Mutating a minibinder against a LAGLIDADG protein

The target is a homing endonuclease LAGLIDADG domain-containing protein from Alphaproteobacteria, or possibly one domain of it.

Target sequence: MTTPLLTLTHMDTGVRFYHLNDERAFFEWLARIPCVKSYAGNRENGLVVRLKRRPSQDDLRQLLALCFRYGVDMRQLAKFETDKNQSWFRDSRTYWYRAVFGSARSRH

Starting binder: LREIVLRVFEEVLRRSEPIFEMLRERGEQARRSGDPQDMEIAYWTVAVSMNGIANEFLDLLDEALEQ

Modelled complex:
Amino acid sequence: MTTPLLTLTHMDTGVRFYHLNDERAFFEWLARIPCVKSYAGNRENGLVVRLKRRPSQDDLRQLLALCFRYGVDMRQLAKFETDKNQSWFRDSRTYWYRAVFGSARSRH
Amino acid sequence: LREIVLRVFEEVLRRSEPIFEMLRERGEQARRSGDPQDMEIAYWTVAVSMNGIANEFLDLLDEALEQ
């Protein structure tokens, strides 16, 4: 079983960093999420985030909040759906539903 | 139509000035560090921010065309 990766594309995303501290806060938060092992830039693929293991429920909630707050492409998070989390994770009323499971690029 | 596009473009430029200043400073930090990994991160930051500005332009244009 391969270690999961998140590729946070620089394409089709609307990131909002207004100050260097926004960028710092993003990466500091990302690095503090327990399942996150490391991250590195890749000009072809974007920001590659390597995970120690699949996210816990709290890890996933942090990834959702972090990515949504800053406008980072969230579509890669869909692969963390499980039978156990489906009832809340795939709930169409959540703030992340369209960004994670929708097919259209969000501009809001 | 062309006048609307120009007005929206001017507005986005005005709103984006702080973002351009942040990106310039970020590029200077990466250049000063000389760290190839930091250069790749800075590239991502610039690329995602430019896409954010482009998306704001499209949102404002859509709004203006519906008026």

All structures and outcomes here come from computed predictions, not from measurements of binding.

Q: What happens when the binder's second helix receives I41H, G52I and D59E?

A: The design scores far below the start. Binder Ile41 originally rests against target Phe27, Tyr39 and Ala40, and binder Asp59 pairs with target Arg107. The mutant cannot be placed reliably. Polar histidine in a greasy site or added bulk at 52 could be responsible.

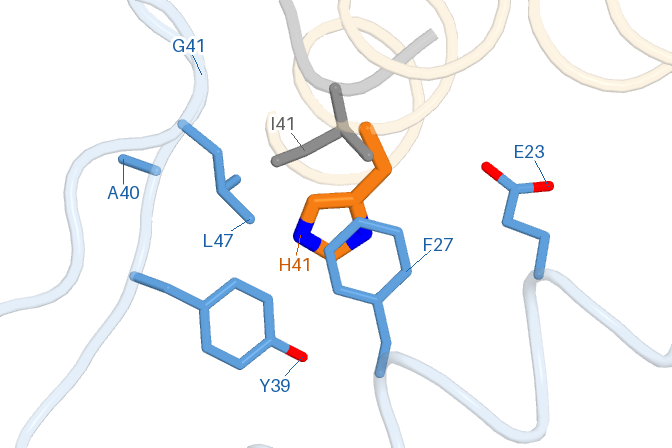
I41H near target Phe27, Tyr39 and Ala40, with the old side chain gray, the new one orange and target residues blue. Throughout, dashed lines are the polar contacts of just the one model drawn; only those that persist from model to model count as bonds in the text.

Q: How does S49N, also in the second helix, affect the starting design?

A: It is predicted to stabilize the complex. Binder Ser49 only grazes target Val15, whereas asparagine hydrogen-bonds to the backbone of target Phe17. The longer amide probably reaches a loop that serine cannot. This becomes the best design so far, the basis for further mutations and comparisons.

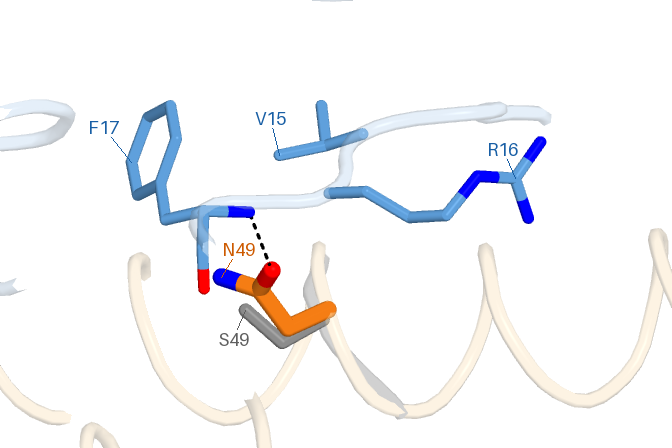
S49N beside target Val15, Arg16 and Phe17.

Q: What does E40A do in the second helix?

A: It scores below the best design so far and is dropped. Alanine still touches target Gly41 but gives up glutamate's salt bridge and packing with target Arg43. That pairing of opposite charges appears useful in this design.

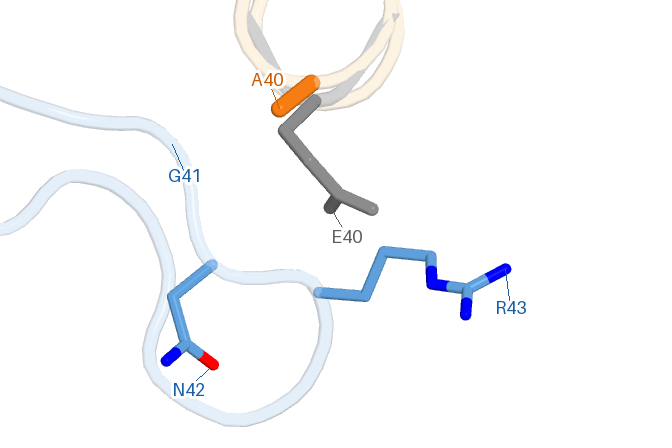
E40A beside target Gly41, Asn42 and Arg43.

Q: And I19M, in the first helix?

A: The mutation is predicted to be damaging, so isoleucine stays. Both side chains lie against target Arg16 and Tyr18, although neighboring binder Pro18 loses its contact with Tyr18. The stiffer, branched isoleucine may fit better, but the contacts offer no clear explanation.

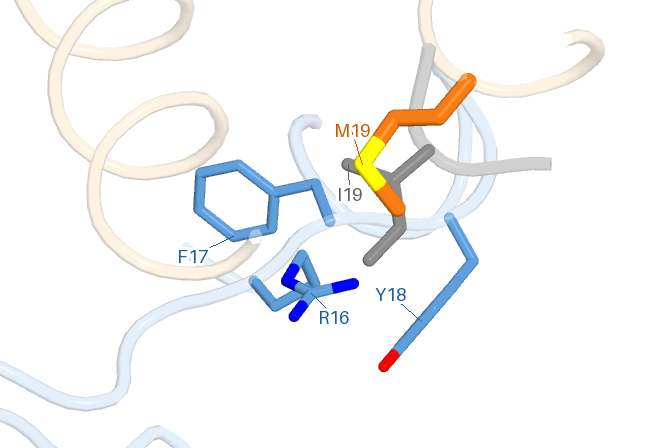
I19M next to target Arg16, Phe17 and Tyr18.

Q: How does the second helix respond to T45W?

A: The design scores far below the best so far. Binder Thr45 sits against target Phe17 and hydrogen-bonds to target Glu23. Tryptophan touches both and reaches target Asp22, but the hydrogen bond disappears. Its large ring seems a poor substitute for a compact hydroxyl-bearing side chain.

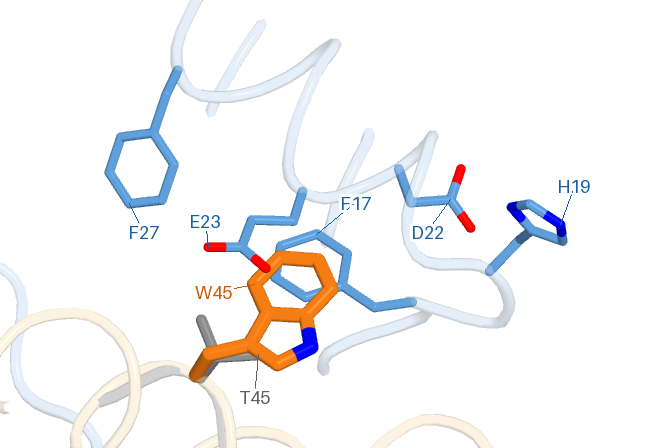
T45W among target Phe17, Asp22 and Glu23.

Q: What comes of combining Q29A and N49W, one in each helix?

A: The pair is predicted to destabilize the complex greatly. Binder position 29 loses only a glancing contact with target Leu20. Binder Trp49 trades the backbone bond to target Phe17 for packing along Phe17 to Leu20 and a hydrogen bond to target Glu23. The binder shifts and its Ile19 loses its packing, suggesting that the ring fits only by displacing other contacts.

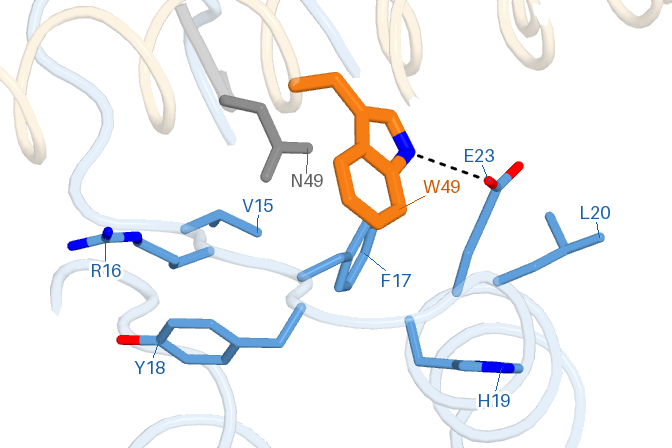
N49W alongside target Val15 through Leu20 and Glu23.

Q: What if the first helix carries R15V and R26V?

A: This round scores far below the best design so far. Binder Arg15 hardly reaches target Tyr18, but binder Arg26 lies against target Leu20 and forms a salt bridge with Glu23. Losing that bridge is the likelier cause, though the mutations are not separated and the mutant has no dependable docked model.

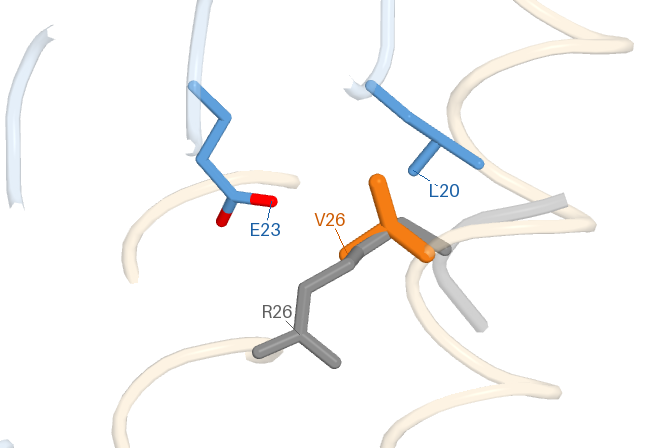
R26V near target Leu20 and Glu23.

Q: How do E40H, N51V and E56D fare along the second helix?

A: Together they are predicted to be damaging. Binder His40 lacks the salt bridge to target Arg43, as alanine did, and binder Val51 loses asparagine's hydrogen bond to the backbone of target His10. Binder Asp56 keeps the charge pairing with target Arg16 but not the packing. Any of these losses could contribute.

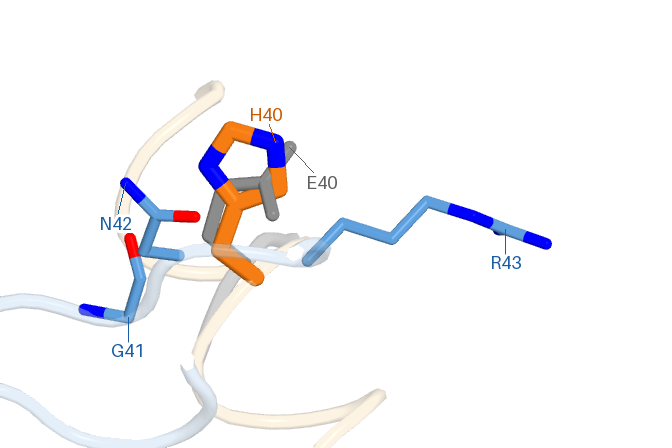
E40H beside target Gly41, Asn42 and Arg43.

Q: What about N51L, L58I and D59H in the same helix?

A: They score below the best design so far. Binder Leu51 replaces a backbone hydrogen bond with packing against target His10 and Met11, while position 58 has little contact either way. Salt bridges from binder positions 59 and 62 to target Arg107 vanish. The new packing apparently does not repay the lost polar interactions.

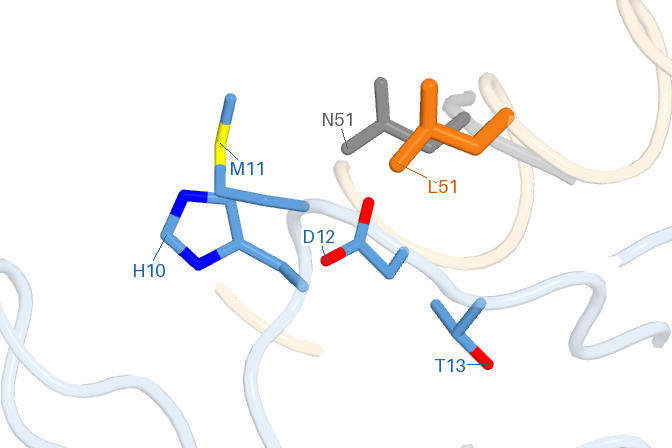
N51L near target His10 and Met11.

Q: Where do V48S and N55D, both in the second helix, leave the design?

A: They are predicted to be tolerated, with no clear gain, and are not kept. Binder Ser48 loses valine's contact with target His10 but stays against Thr13 and Val15, adding a bond between its backbone and that of Val15. Binder Asp55 exchanges a hydrogen bond to target Thr13 for a salt bridge with target Arg105. Gains and losses may cancel.

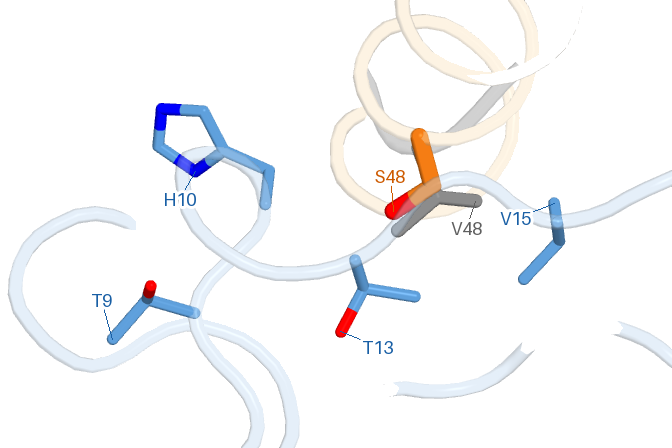
V48S among target His10, Thr13 and Val15.

Q: What is the effect of I41P?

A: It is predicted to be severely damaging. Proline only brushes the target's Phe27 and Tyr39, where isoleucine packed. It also lacks the backbone NH used in helical hydrogen bonding, so it may both uncover the aromatic patch and distort the binder's second helix.

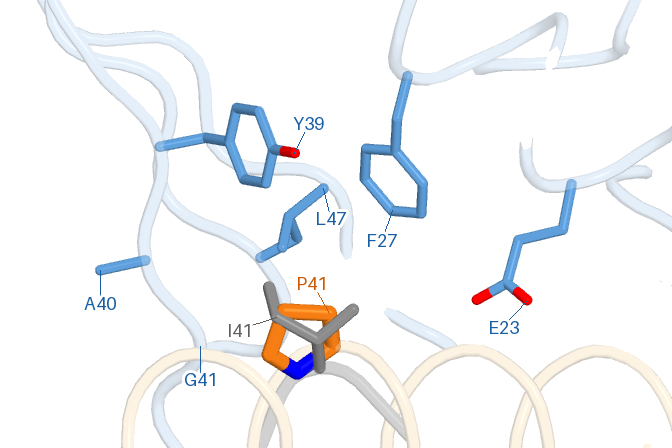
I41P facing target Phe27, Tyr39 and Ala40.

Q: How does M22Y in the first helix perform alongside E56D?

A: The pair scores far below the best design so far. Like methionine, binder Tyr22 contacts target Phe17 through Leu20, and it adds a hydrogen bond to target Glu23. However, binder Pro18 loses target Tyr18, and binder positions 19 and 56 stop packing against target Arg16. The rigid ring may crowd its site, but the shorter acid could share the blame.

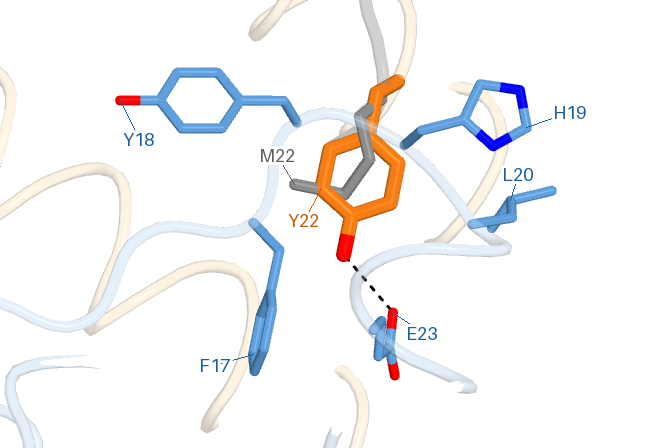
M22Y beside target Phe17 through Leu20 and Glu23.

Q: And M22L together with Y43D in the second helix?

A: These mutations are predicted to destabilize the complex. Binder Leu22 touches the same target residues as methionine, while binder Asp43 replaces tyrosine's packing against target Arg43 with a salt bridge. Methionine's flexibility may suit the target surface better, but the contacts do not settle the cause.

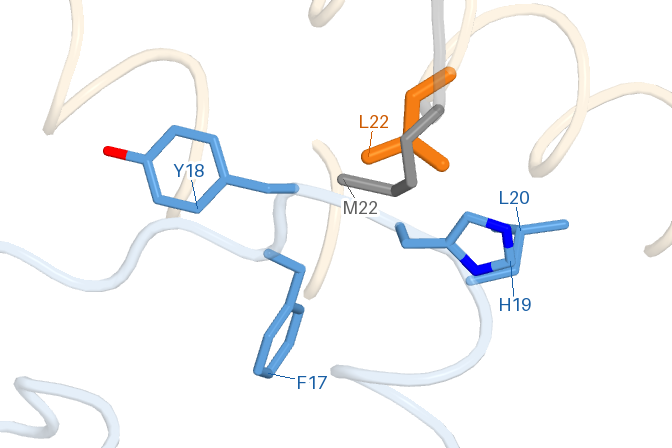
M22L against target Phe17, Tyr18, His19 and Leu20.

Q: What does T45N do?

A: It scores far below the best design so far. Asparagine retains the contact with target Phe17 and a hydrogen bond to target Glu23, though it no longer packs against the latter. That hardly explains so large a drop. Taken with T45W, it suggests that threonine's shape matters as well as its polarity.

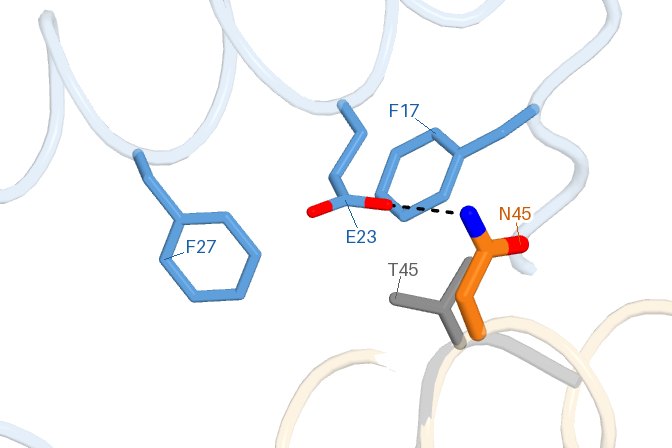
T45N among target Phe17, Glu23 and Phe27.

Q: What follows from Y43Q, A47D and G52S in the second helix?

A: The combination is predicted to be advantageous, and all three are carried forward. Binder Gly52 only skims the target loop from Thr13 to Arg16, whereas serine packs against Arg16 and hydrogen-bonds to it. Binder Asp47 touches target His10 as alanine did, and binder Gln43 lets go of target Arg43. Serine's new bonds are a plausible contributor, but this round isolates no single mutation.

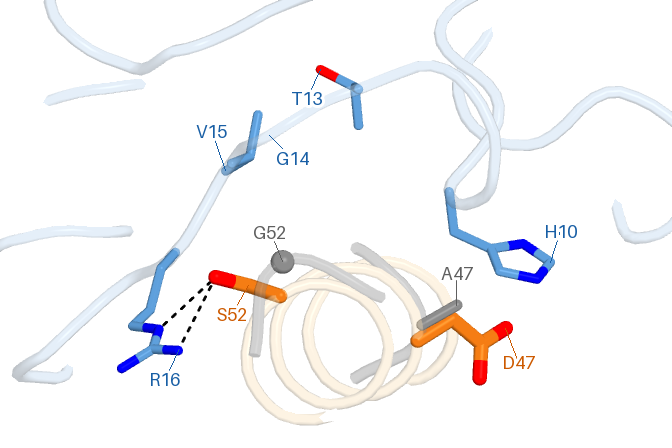
G52S and A47D near target His10 and Thr13 through Arg16.

Q: How do I41L and V48A change this new design?

A: The result scores above it and becomes the best design so far. Binder Leu41 keeps target Phe27 and Tyr39 but leaves Ala40, and binder Ala48 keeps target Val15 but leaves His10. Farther along, binder Asn55 and Asp59 gain contacts with target Arg105, the aspartate through a salt bridge. The helix may settle more favorably while still covering the aromatic patch, though neither mutation is tested alone.

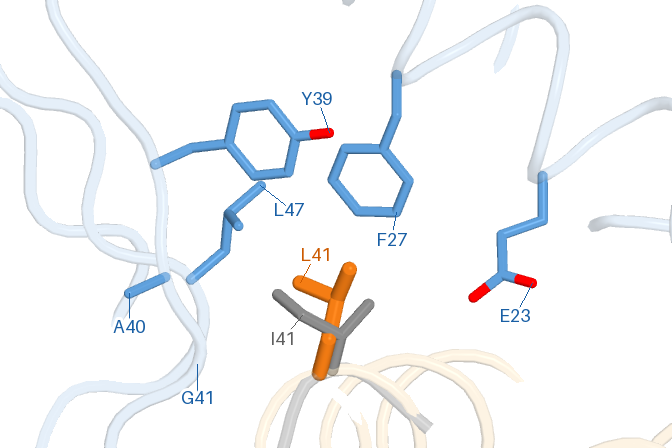
I41L facing target Phe27, Tyr39 and Ala40.

Q: What happens with N55L?

A: It scores about level with the best design so far, and asparagine stays. Binder position 55 moves its packing from target Arg105 to target Asp12. Since aspartate was also tolerated in an earlier pair, this position seems undemanding.

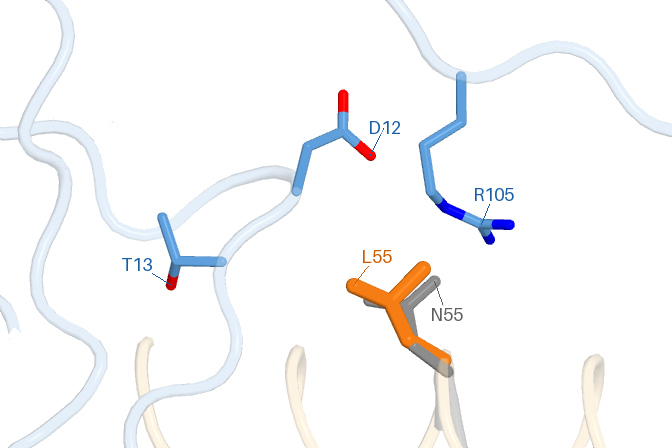
N55L near target Asp12, Thr13 and Arg105.

Q: How do D47S, S52A and, near the binder's C-terminus, E66A fare?

A: They are predicted to be tolerated without real benefit and are not adopted. Binder Ala52 swaps serine's hydrogen bonds to target Val15 and Arg16 for packing along Thr13 to Val15. Binder Ser47 touches target His10, which the aspartate no longer does, and position 66 makes no lasting contact. Smallness may therefore matter more at 52 than a hydroxyl.

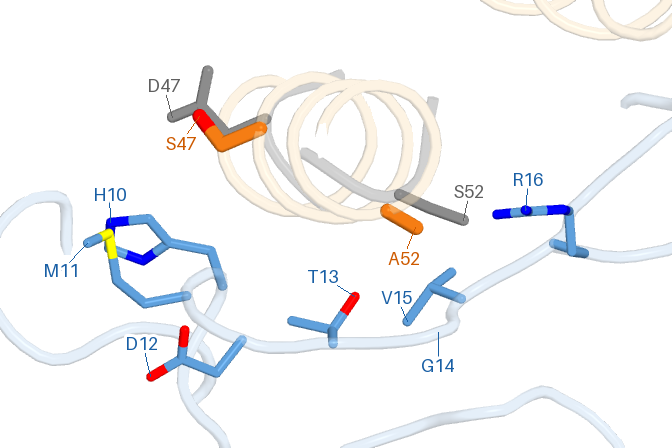
S52A and D47S along the target stretch from His10 to Arg16.

The best design overall carries I41L, Y43Q, A47D, V48A, S49N and G52S. It scores far above the start, and its interface is predicted with confidence.

Final binder: LREIVLRVFEEVLRRSEPIFEMLRERGEQARRSGDPQDMELAQWTVDANMNSIANEFLDLLDEALEQ

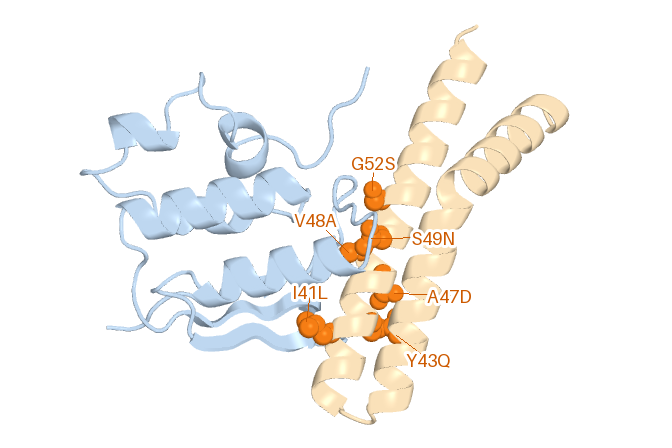
The final complex, with the target pale blue, the binder pale orange and side chains that differ from the start as orange spheres.

The predictions favor a hydrophobic center with closely fitted polar contacts. Binder Trp44, never mutated here, lies against target Phe17, Phe26, Phe27 and Leu47, while leucine or isoleucine at binder position 41 covers target Phe27 and Tyr39. In the first helix, binder Ile19 and Met22 are the preferred partners for target Arg16 through Leu20. Binder Thr45 and, probably, Arg26 supply the hydroxyl and positive charge that suit target Glu23.

Along the target's loops, the models favor binder asparagines at 49 and probably 51 to bond with the backbone, and small residues at 48 and 52. They also lean toward keeping binder Glu40, although its salt bridge is absent from the final model, and Glu56 and Asp59 opposite target Arg16 and Arg105. They argue against proline at 41, tryptophan or asparagine at 45 and, on the weaker evidence of combined mutations, large aromatic rings at 22 or 49.